Redesigning a minibinder against a clostridial AAA family ATPase

The target, an AAA family ATPase from Clostridia or one domain of it: MKIQHVNTGTKATWRTKGTVLSLTVPGAGSIDIDLNEELKDVATTVDVSLNSDLTSLEKGVGNWYVASIKIPAREYDYQPTGEYDEEGYDILEEVPCDVDMKDVILCLWGIPDLVSVQKTAEREVI

The starting binder, 68 residues long: SFYYSEEEEYGSGEALLLLRELDRLEMMIPVSMLGSIRKKAKVKAGGSADVIDLRKANIEVIKEILAQ

Predicted starting complex, target first:
Amino acid sequence: MKIQHVNTGTKATWRTKGTVLSLTVPGAGSIDIDLNEELKDVATTVDVSLNSDLTSLEKGVGNWYVASIKIPAREYDYQPTGEYDEEGYDILEEVPCDVDMKDVILCLWGIPDLVSVQKTAEREVI
Amino acid sequence: SFYYSEEEEYGSGEALLLLRELDRLEMMIPVSMLGSIRKKAKVKAGGSADVIDLRKANIEVIKEILAQ
Repeated sequence: MKIQHVNTGTKATWRTKGTVLSLTVPGAGSIDIDLNEELKDVATTVDVSLNSDLTSLEKGVGNWYVASIKIPAREYDYQPTGEYDEEGYDILEEVPCDVDMKDVILCLWGIPDLVSVQKTAEREVI
Repeated sequence: SFYYSEEEEYGSGEALLLLRELDRLEMMIPVSMLGSIRKKAKVKAGGSADVIDLRKANIEVIKEILAQ
């Protein structure tokens, strides 16, 4: 998996187990994303945000966007069936491949100090 | 947390210049606004997960806010 940082600062921590990516933000817990379940015949992106209360992580582009996961399009293998056509060539079958974790890109955003976010949002108008 | 694989984390040349501009502009914005800025910039980038597209879009949104 390739890691890219959009800006500087503290990022969500991450780990992988097989095809499952886990993202953790202190104070907001963790989210598990099975990249093989997200895999499609077209390149796809899974976005992760903090919820509106800044207490949990959720999929989608929400109020506080912390990560994007770029998953390449599903690949297919062509394997001999053991049978031959009338011309003597192998008859092939199309077999879907699982996600190649090496080709997944994780983009991370800086996570502000949640206390600082609350203080700034409460800034006096007067 | 310590991040040090500079070429892999941030890029080089133009990509690094965009990083520095983004970080500079973010220091000029209240921290409470950064979340909404990232959301707006993601839309402007067409949902891209490309780091260069995301840096450019965020720079653009912040500049728009600062010009008000």

The site spans strands and loops of the target. The binder's first helix lies against target Asn7 and Thr8, its second reaches Asp47, Val61, Trp64, Tyr65 and Trp109, and its third covers Gln4 to Val6. All structures and outcomes here come from computer predictions of each variant's interface, not from measurements. Each candidate alters the working design, the best binder so far.

Tyr10Asn + Arg38Lys is a much poorer predicted binder, with no reliable placement on the target. Binder Tyr10, in a loop, rests on target His5 and Thr8, while Arg38, in the second helix, lies against target Trp109 and hydrogen bonds to the Gly110 backbone. The smaller replacements may weaken either patch. The starting design stays.

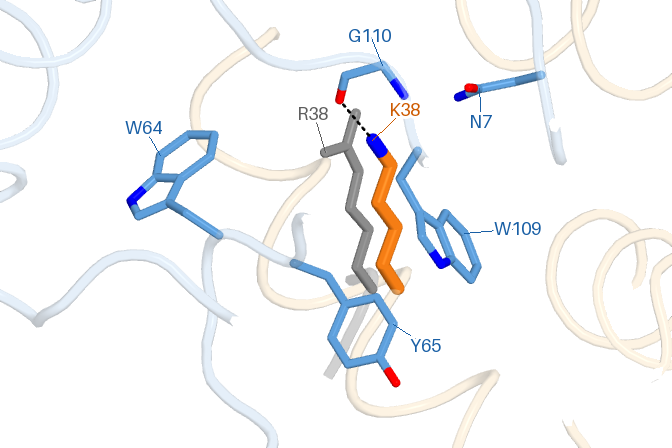
Arg38Lys near target Trp109 and Gly110, with the old side chain gray, the new one orange and target residues blue. Here and below, any dashes link polar atoms that lie close in one sampled model; a bond that most other predictions lack is treated as absent in the text.

With Glu6Ser + Lys42Arg, computed binding goes up. Loop position 6 makes no lasting contact in either form. In the second helix, Arg42 retains lysine's salt bridge to target Asp47 and contacts with Val61 and Tyr65, but drops a hydrogen bond to Ser68. Binder Gly47 and Ser48 gain backbone hydrogen bonds to target Thr45 and Lys70, while binder Leu34 and Ala49 lose packing. Arginine's longer reach may reseat the neighboring loop, though neither change is tested alone. Both enter the working design.

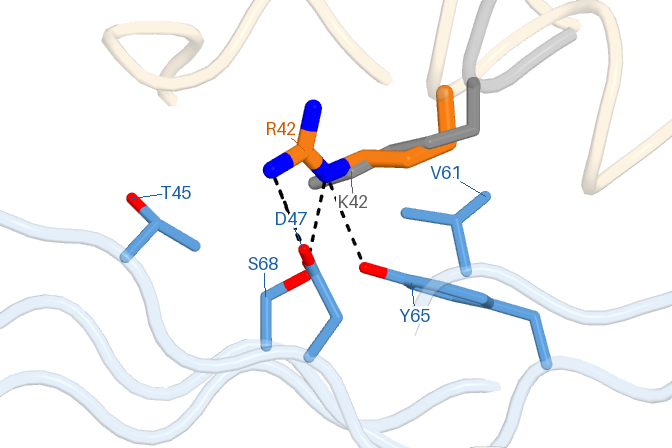
Lys42Arg among target Asp47, Val61, Tyr65 and Ser68.

Arg38Tyr + Val43Ile is predicted to diminish binding sharply and is set aside. It replaces the arginine bonded to target Gly110 and enlarges a second-helix valine that grazes target Val61. No dependable complex emerges, so the contacts cannot show why.

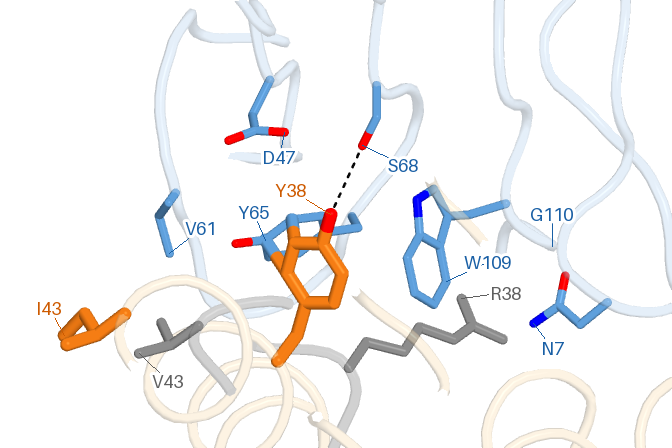
Arg38Tyr + Val43Ile near target Val61, Trp109 and Gly110.

For Tyr10Leu + Glu26Gly, computed binding falls steeply, and the binder's position becomes uncertain. The ring beside target His5 and Thr8 is gone, as is the glutamate that hydrogen bonds to target Asn7. Glycine may also loosen the first helix. Neither change is kept.

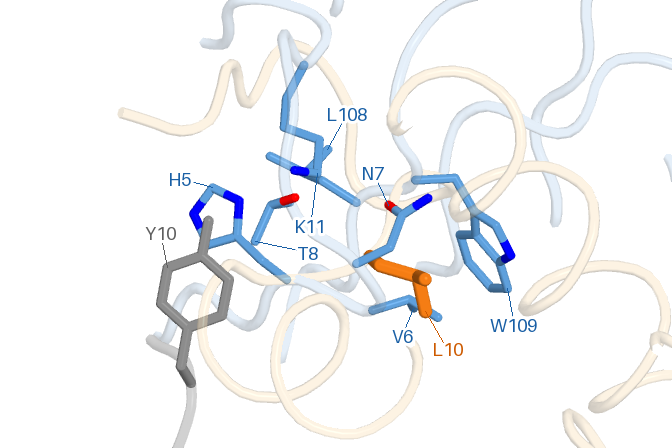
Tyr10Leu, overlaid on the earlier pose, beside target His5 and Thr8.

Arg38Thr + Val51Pro + Arg55His makes a far poorer predicted binder and is dropped. Besides removing Arg38, it alters the third helix, where Val51 sits against target Gln4 and Val6, and Arg55 hydrogen bonds to the target backbone at His5 and Val6. Proline could distort that helix, but there is no trustworthy structure to check.

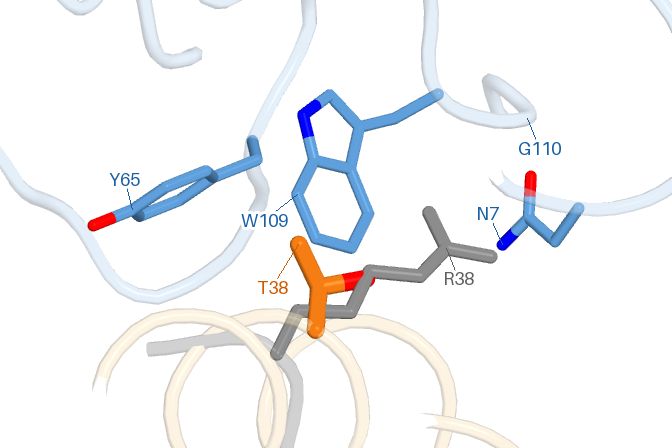
Arg38Thr near target Tyr65, Trp109 and Gly110.

Glu9Gln + Gly47Arg + Arg55Lys sends computed binding far down, leaving no convincing arrangement. In the working design, which stands, all three positions hydrogen bond to target strands: binder loop residues Glu9 and Gly47 to His5 and Thr45, and Arg55 also to His5. Lysine may be unable to bridge backbone groups as arginine does.

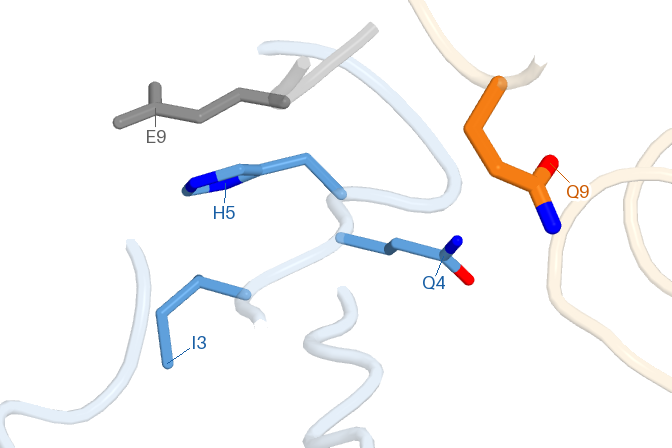
Glu9Gln, overlaid on the earlier pose, beside target Ile3, Gln4 and His5.

Asp23Glu + Glu26Ile + Lys39Arg is predicted to diminish binding greatly and is discarded, with no clear docking. In the first helix, Asp23 and Glu26 hydrogen bond to target Thr8 and Asn7; in the second, Lys39 leans on target Gly62 and Asn63. Lengthening one acid and removing the other plausibly spoils the polar fit.

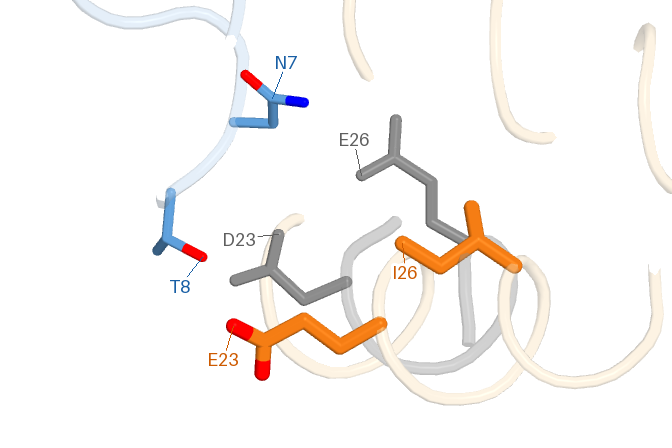
Asp23Glu + Glu26Ile, overlaid on the earlier pose, facing target Asn7 and Thr8.

Ala49Glu + Leu54Phe is a much poorer predicted binder that cannot be placed reliably. The binder's loop backbone at Ala49 bonds to target Lys70, and third-helix Leu54 fits against target Val6 and Trp109. A rigid ring may be too bulky there, although the added charge could also matter. Both changes are dropped.

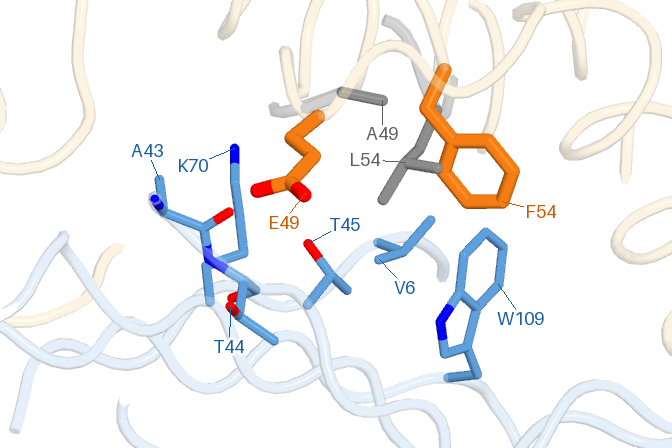
Ala49Glu + Leu54Phe near target Val6, Lys70 and Trp109.

For Tyr10Pro + Glu26Ile + Ser36Arg, computed binding drops heavily, so the working design holds. The side chains meeting target His5 and Asn7 are again replaced, and a second-helix serine skimming target Asn63 becomes large and charged. The complex is too uncertain to single out a cause.

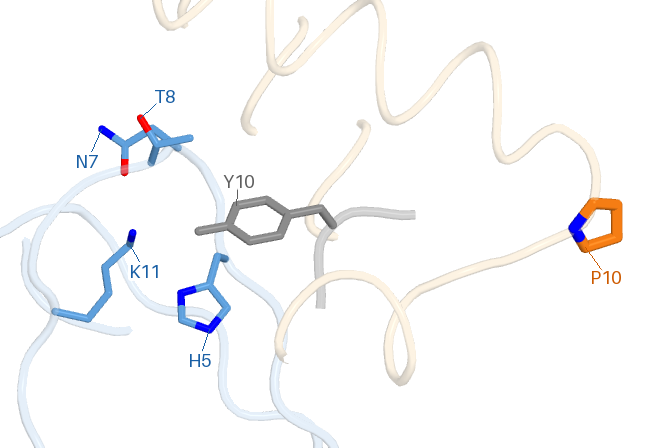
Tyr10Pro, overlaid on the earlier pose, near target His5, Asn7 and Thr8.

Met27Ser + Arg38Tyr is predicted to boost binding greatly. First-helix position 27 has no persistent contact before or after. Tyr38 gives up the bond to target Gly110 but hydrogen bonds to Asn7 and nestles against both Trp64 and Trp109. Binder Leu34 regains target Trp64, binder Leu22 shifts from target Val6 to Asn7, and binder Asp23 loses its bond to the target Thr8 backbone. An aromatic ring with a polar tip seems to suit the tryptophans and asparagine. Yet the same tyrosine fares badly alongside Val43Ile, so its value apparently depends on context, perhaps on Ser27. Both changes carry forward.

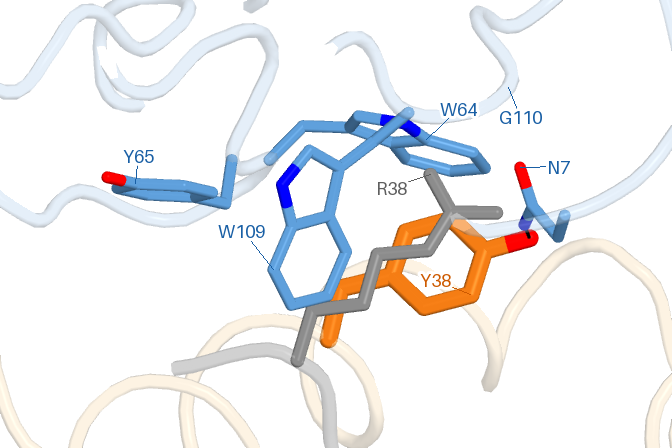
Arg38Tyr among target Asn7, Trp64 and Trp109.

Val43Ile + Lys44Arg leaves computed binding about level and is not adopted. Ile43 sits more fully against target Val61, position 44 stays out of contact, and binder Glu9 loses packing with target His5. Isoleucine is tolerated here, so the earlier drop with Arg38Tyr + Val43Ile remains unexplained.

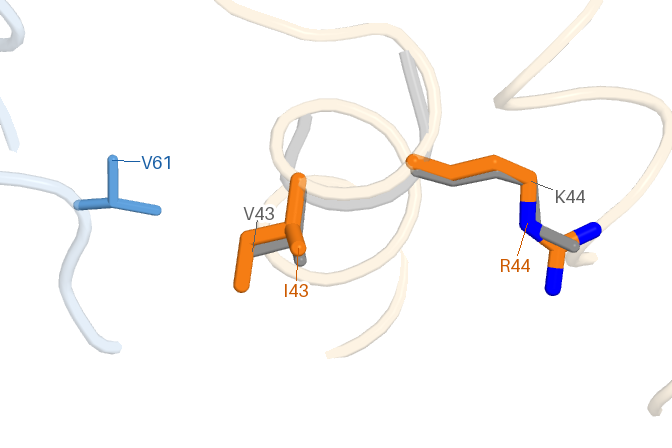
Val43Ile + Lys44Arg near target Val61.

Asp23Val + Arg42Gln + Leu54Met is a far poorer predicted binder and is rejected. The binder docks differently: Val23 leaves target Thr8, neutral Gln42 has no salt bridge to target Asp47, and Met54 meets target Trp64 instead of Val6 and Trp109. The lost polar anchors probably help set its orientation.

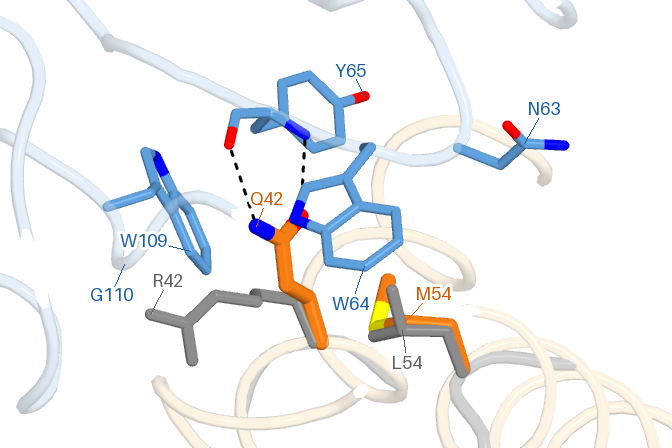
Arg42Gln + Leu54Met near target Trp64, Tyr65 and Trp109, with the old binder overlaid on the new pose.

With Leu19Asp + Gly35Leu + Arg55Gln, computed binding plunges; the candidate yields no credible complex and is not kept. A charge replaces the first-helix leucine covering target Asn7 and Thr8, bulk appears where the second helix passes target Asn63 and Trp64, and the backbone-binding arginine disappears. Any of these could be costly.

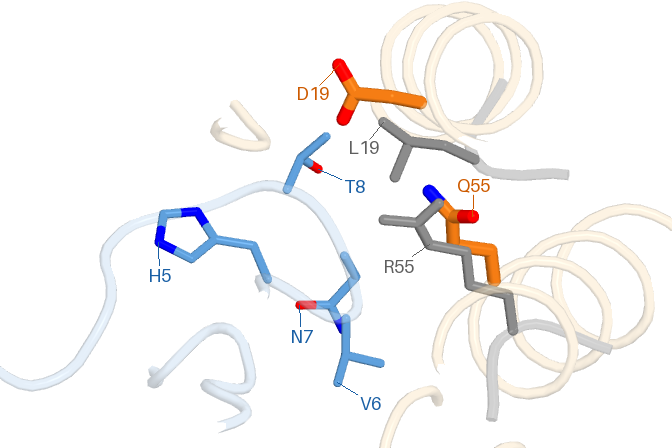
Leu19Asp + Arg55Gln along target His5 to Thr8.

Glu26Asn + Gly35His is predicted to diminish binding severely and is dropped. The shorter Asn26 loses the hydrogen bond to target Asn7. His35 adds packing with target Asn63 and Trp64, but binder Ala49 loses its bond to target Lys70 and binder Val51 leaves target Val6. The added bulk may nudge the binder off better contacts.

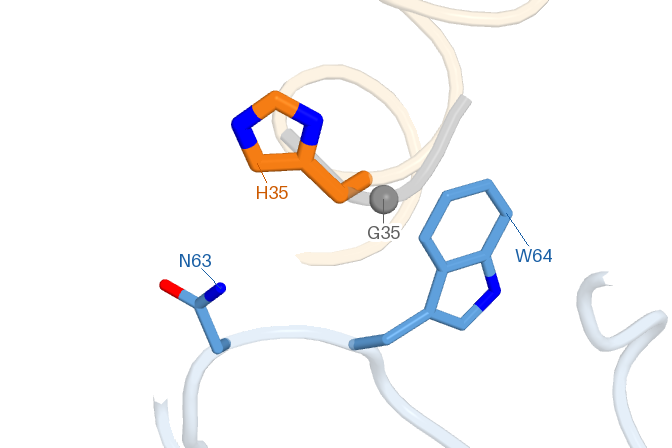
Gly35His beside target Asn63 and Trp64.

Tyr38Arg + Arg42Lys + Val51Ile gives a much poorer predicted binder. Ile51 keeps valine's partners and Lys42 keeps the salt bridge, but Arg38 bonds to target Gly110 instead of Asn7, and binder Gly47 and Ala49 lose their backbone hydrogen bonds. Since Ser27 is still present, this suggests that Tyr38, Arg42 or both matter, and they stay.

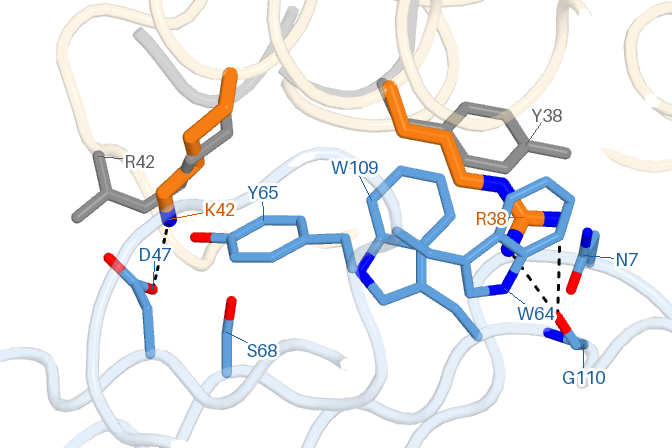
Tyr38Arg + Arg42Lys near target Asn7, Asp47 and Trp109.

Glu26Ala + Ser36Arg + Arg42Phe is predicted to diminish binding drastically and is set aside. Alanine cannot supply glutamate's hydrogen bond to target Asn7, phenylalanine cannot form the salt bridge to target Asp47, and the new arginine may crowd target Asn63. With no settled placement for the binder, these reasons remain inferences.

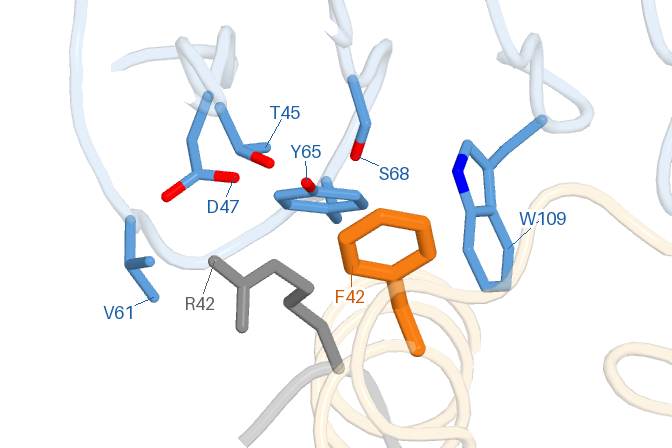
Arg42Phe near target Asp47, Val61, Tyr65 and Trp109.

With Glu9Asp + Leu22Phe + Gly47Leu, computed binding goes far down. First-helix Phe22 touches target Val6 as well as Asn7, and Leu47 preserves the backbone bond to target Thr45. However, Asp9 loses the hydrogen bonds to target His5, and binder Arg42 slips off target Val61. The shorter acid is a plausible cause, though not an isolated one. The working design is unchanged.

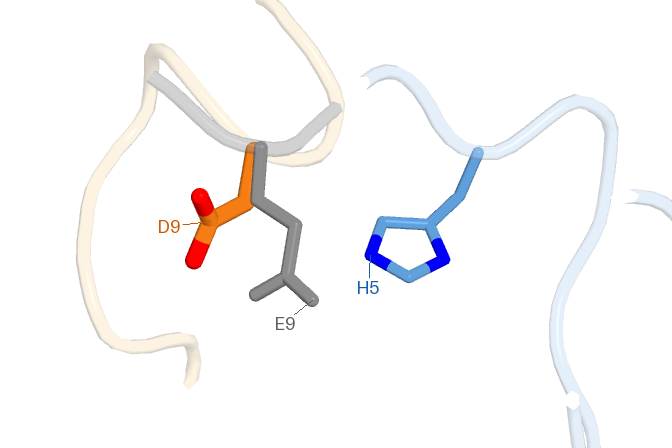
Glu9Asp beside target His5.

Tyr10Lys + Val43Leu + Leu54Met is a better predicted binder. Lys10 gives up contact with target His5, so tyrosine is dispensable here, and binder Glu9 also loses packing there. Leu43 settles against target Val61, while Met54 keeps target Val6 and Trp109 and adds Cys107. Binder Val51 and Leu22 gain target Cys107 and Val6, respectively. Fuller hydrophobic packing likely outweighs the losses, with flexible methionine perhaps fitting where phenylalanine would not. All three changes are kept.

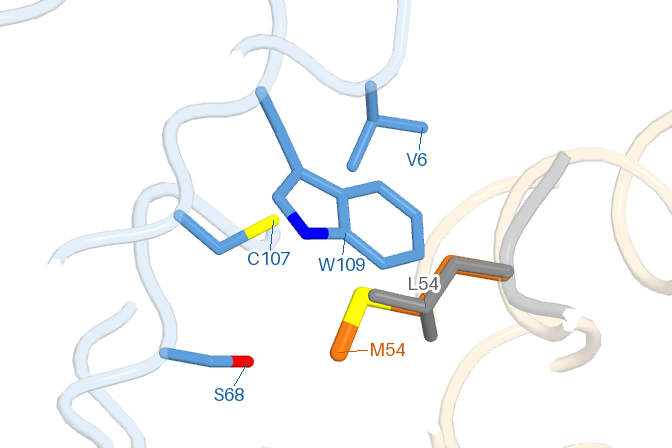
Leu54Met among target Val6, Cys107 and Trp109.

The best design overall carries Glu6Ser + Tyr10Lys + Met27Ser + Arg38Tyr + Lys42Arg + Val43Leu + Leu54Met. It is a far better predicted binder than the start, with a confidently modelled interface.

Its sequence: SFYYSSEEEKGSGEALLLLRELDRLESMIPVSMLGSIYKKARLKAGGSADVIDMRKANIEVIKEILAQ

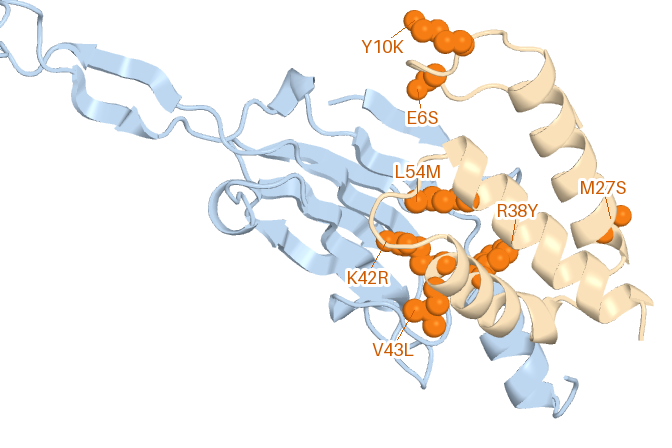
The whole final complex, with the target pale blue, the binder pale orange and the side chains that differ from the start as orange spheres.

Against this target, the predictions favor a second helix anchored at two positions: tyrosine at 38, lying against target Trp64 and Trp109 while hydrogen bonding to Asn7, and arginine at 42, pairing with target Asp47. The tyrosine's benefit appears only alongside binder Ser27. Around these anchors, they favor nonaromatic hydrophobic side chains: binder Leu43 against target Val61, and binder Val51 and Met54 over the patch formed by target Val6, Cys107 and Trp109.

They also favor preserving the polar contacts, with binder Asp23 and Glu26 meeting target Thr8 and Asn7, binder Arg55 holding the target backbone at His5 and Val6, and the binder's loop backbone at 47 to 49 bonding to target Thr45 and Lys70. Candidates fare poorly when they replace those polar side chains, remove the positive charge at binder position 42, or add bulk at 35, 36, 47 or 49. Because the changes always come in groups, these cautions describe patterns rather than the cost of any single change.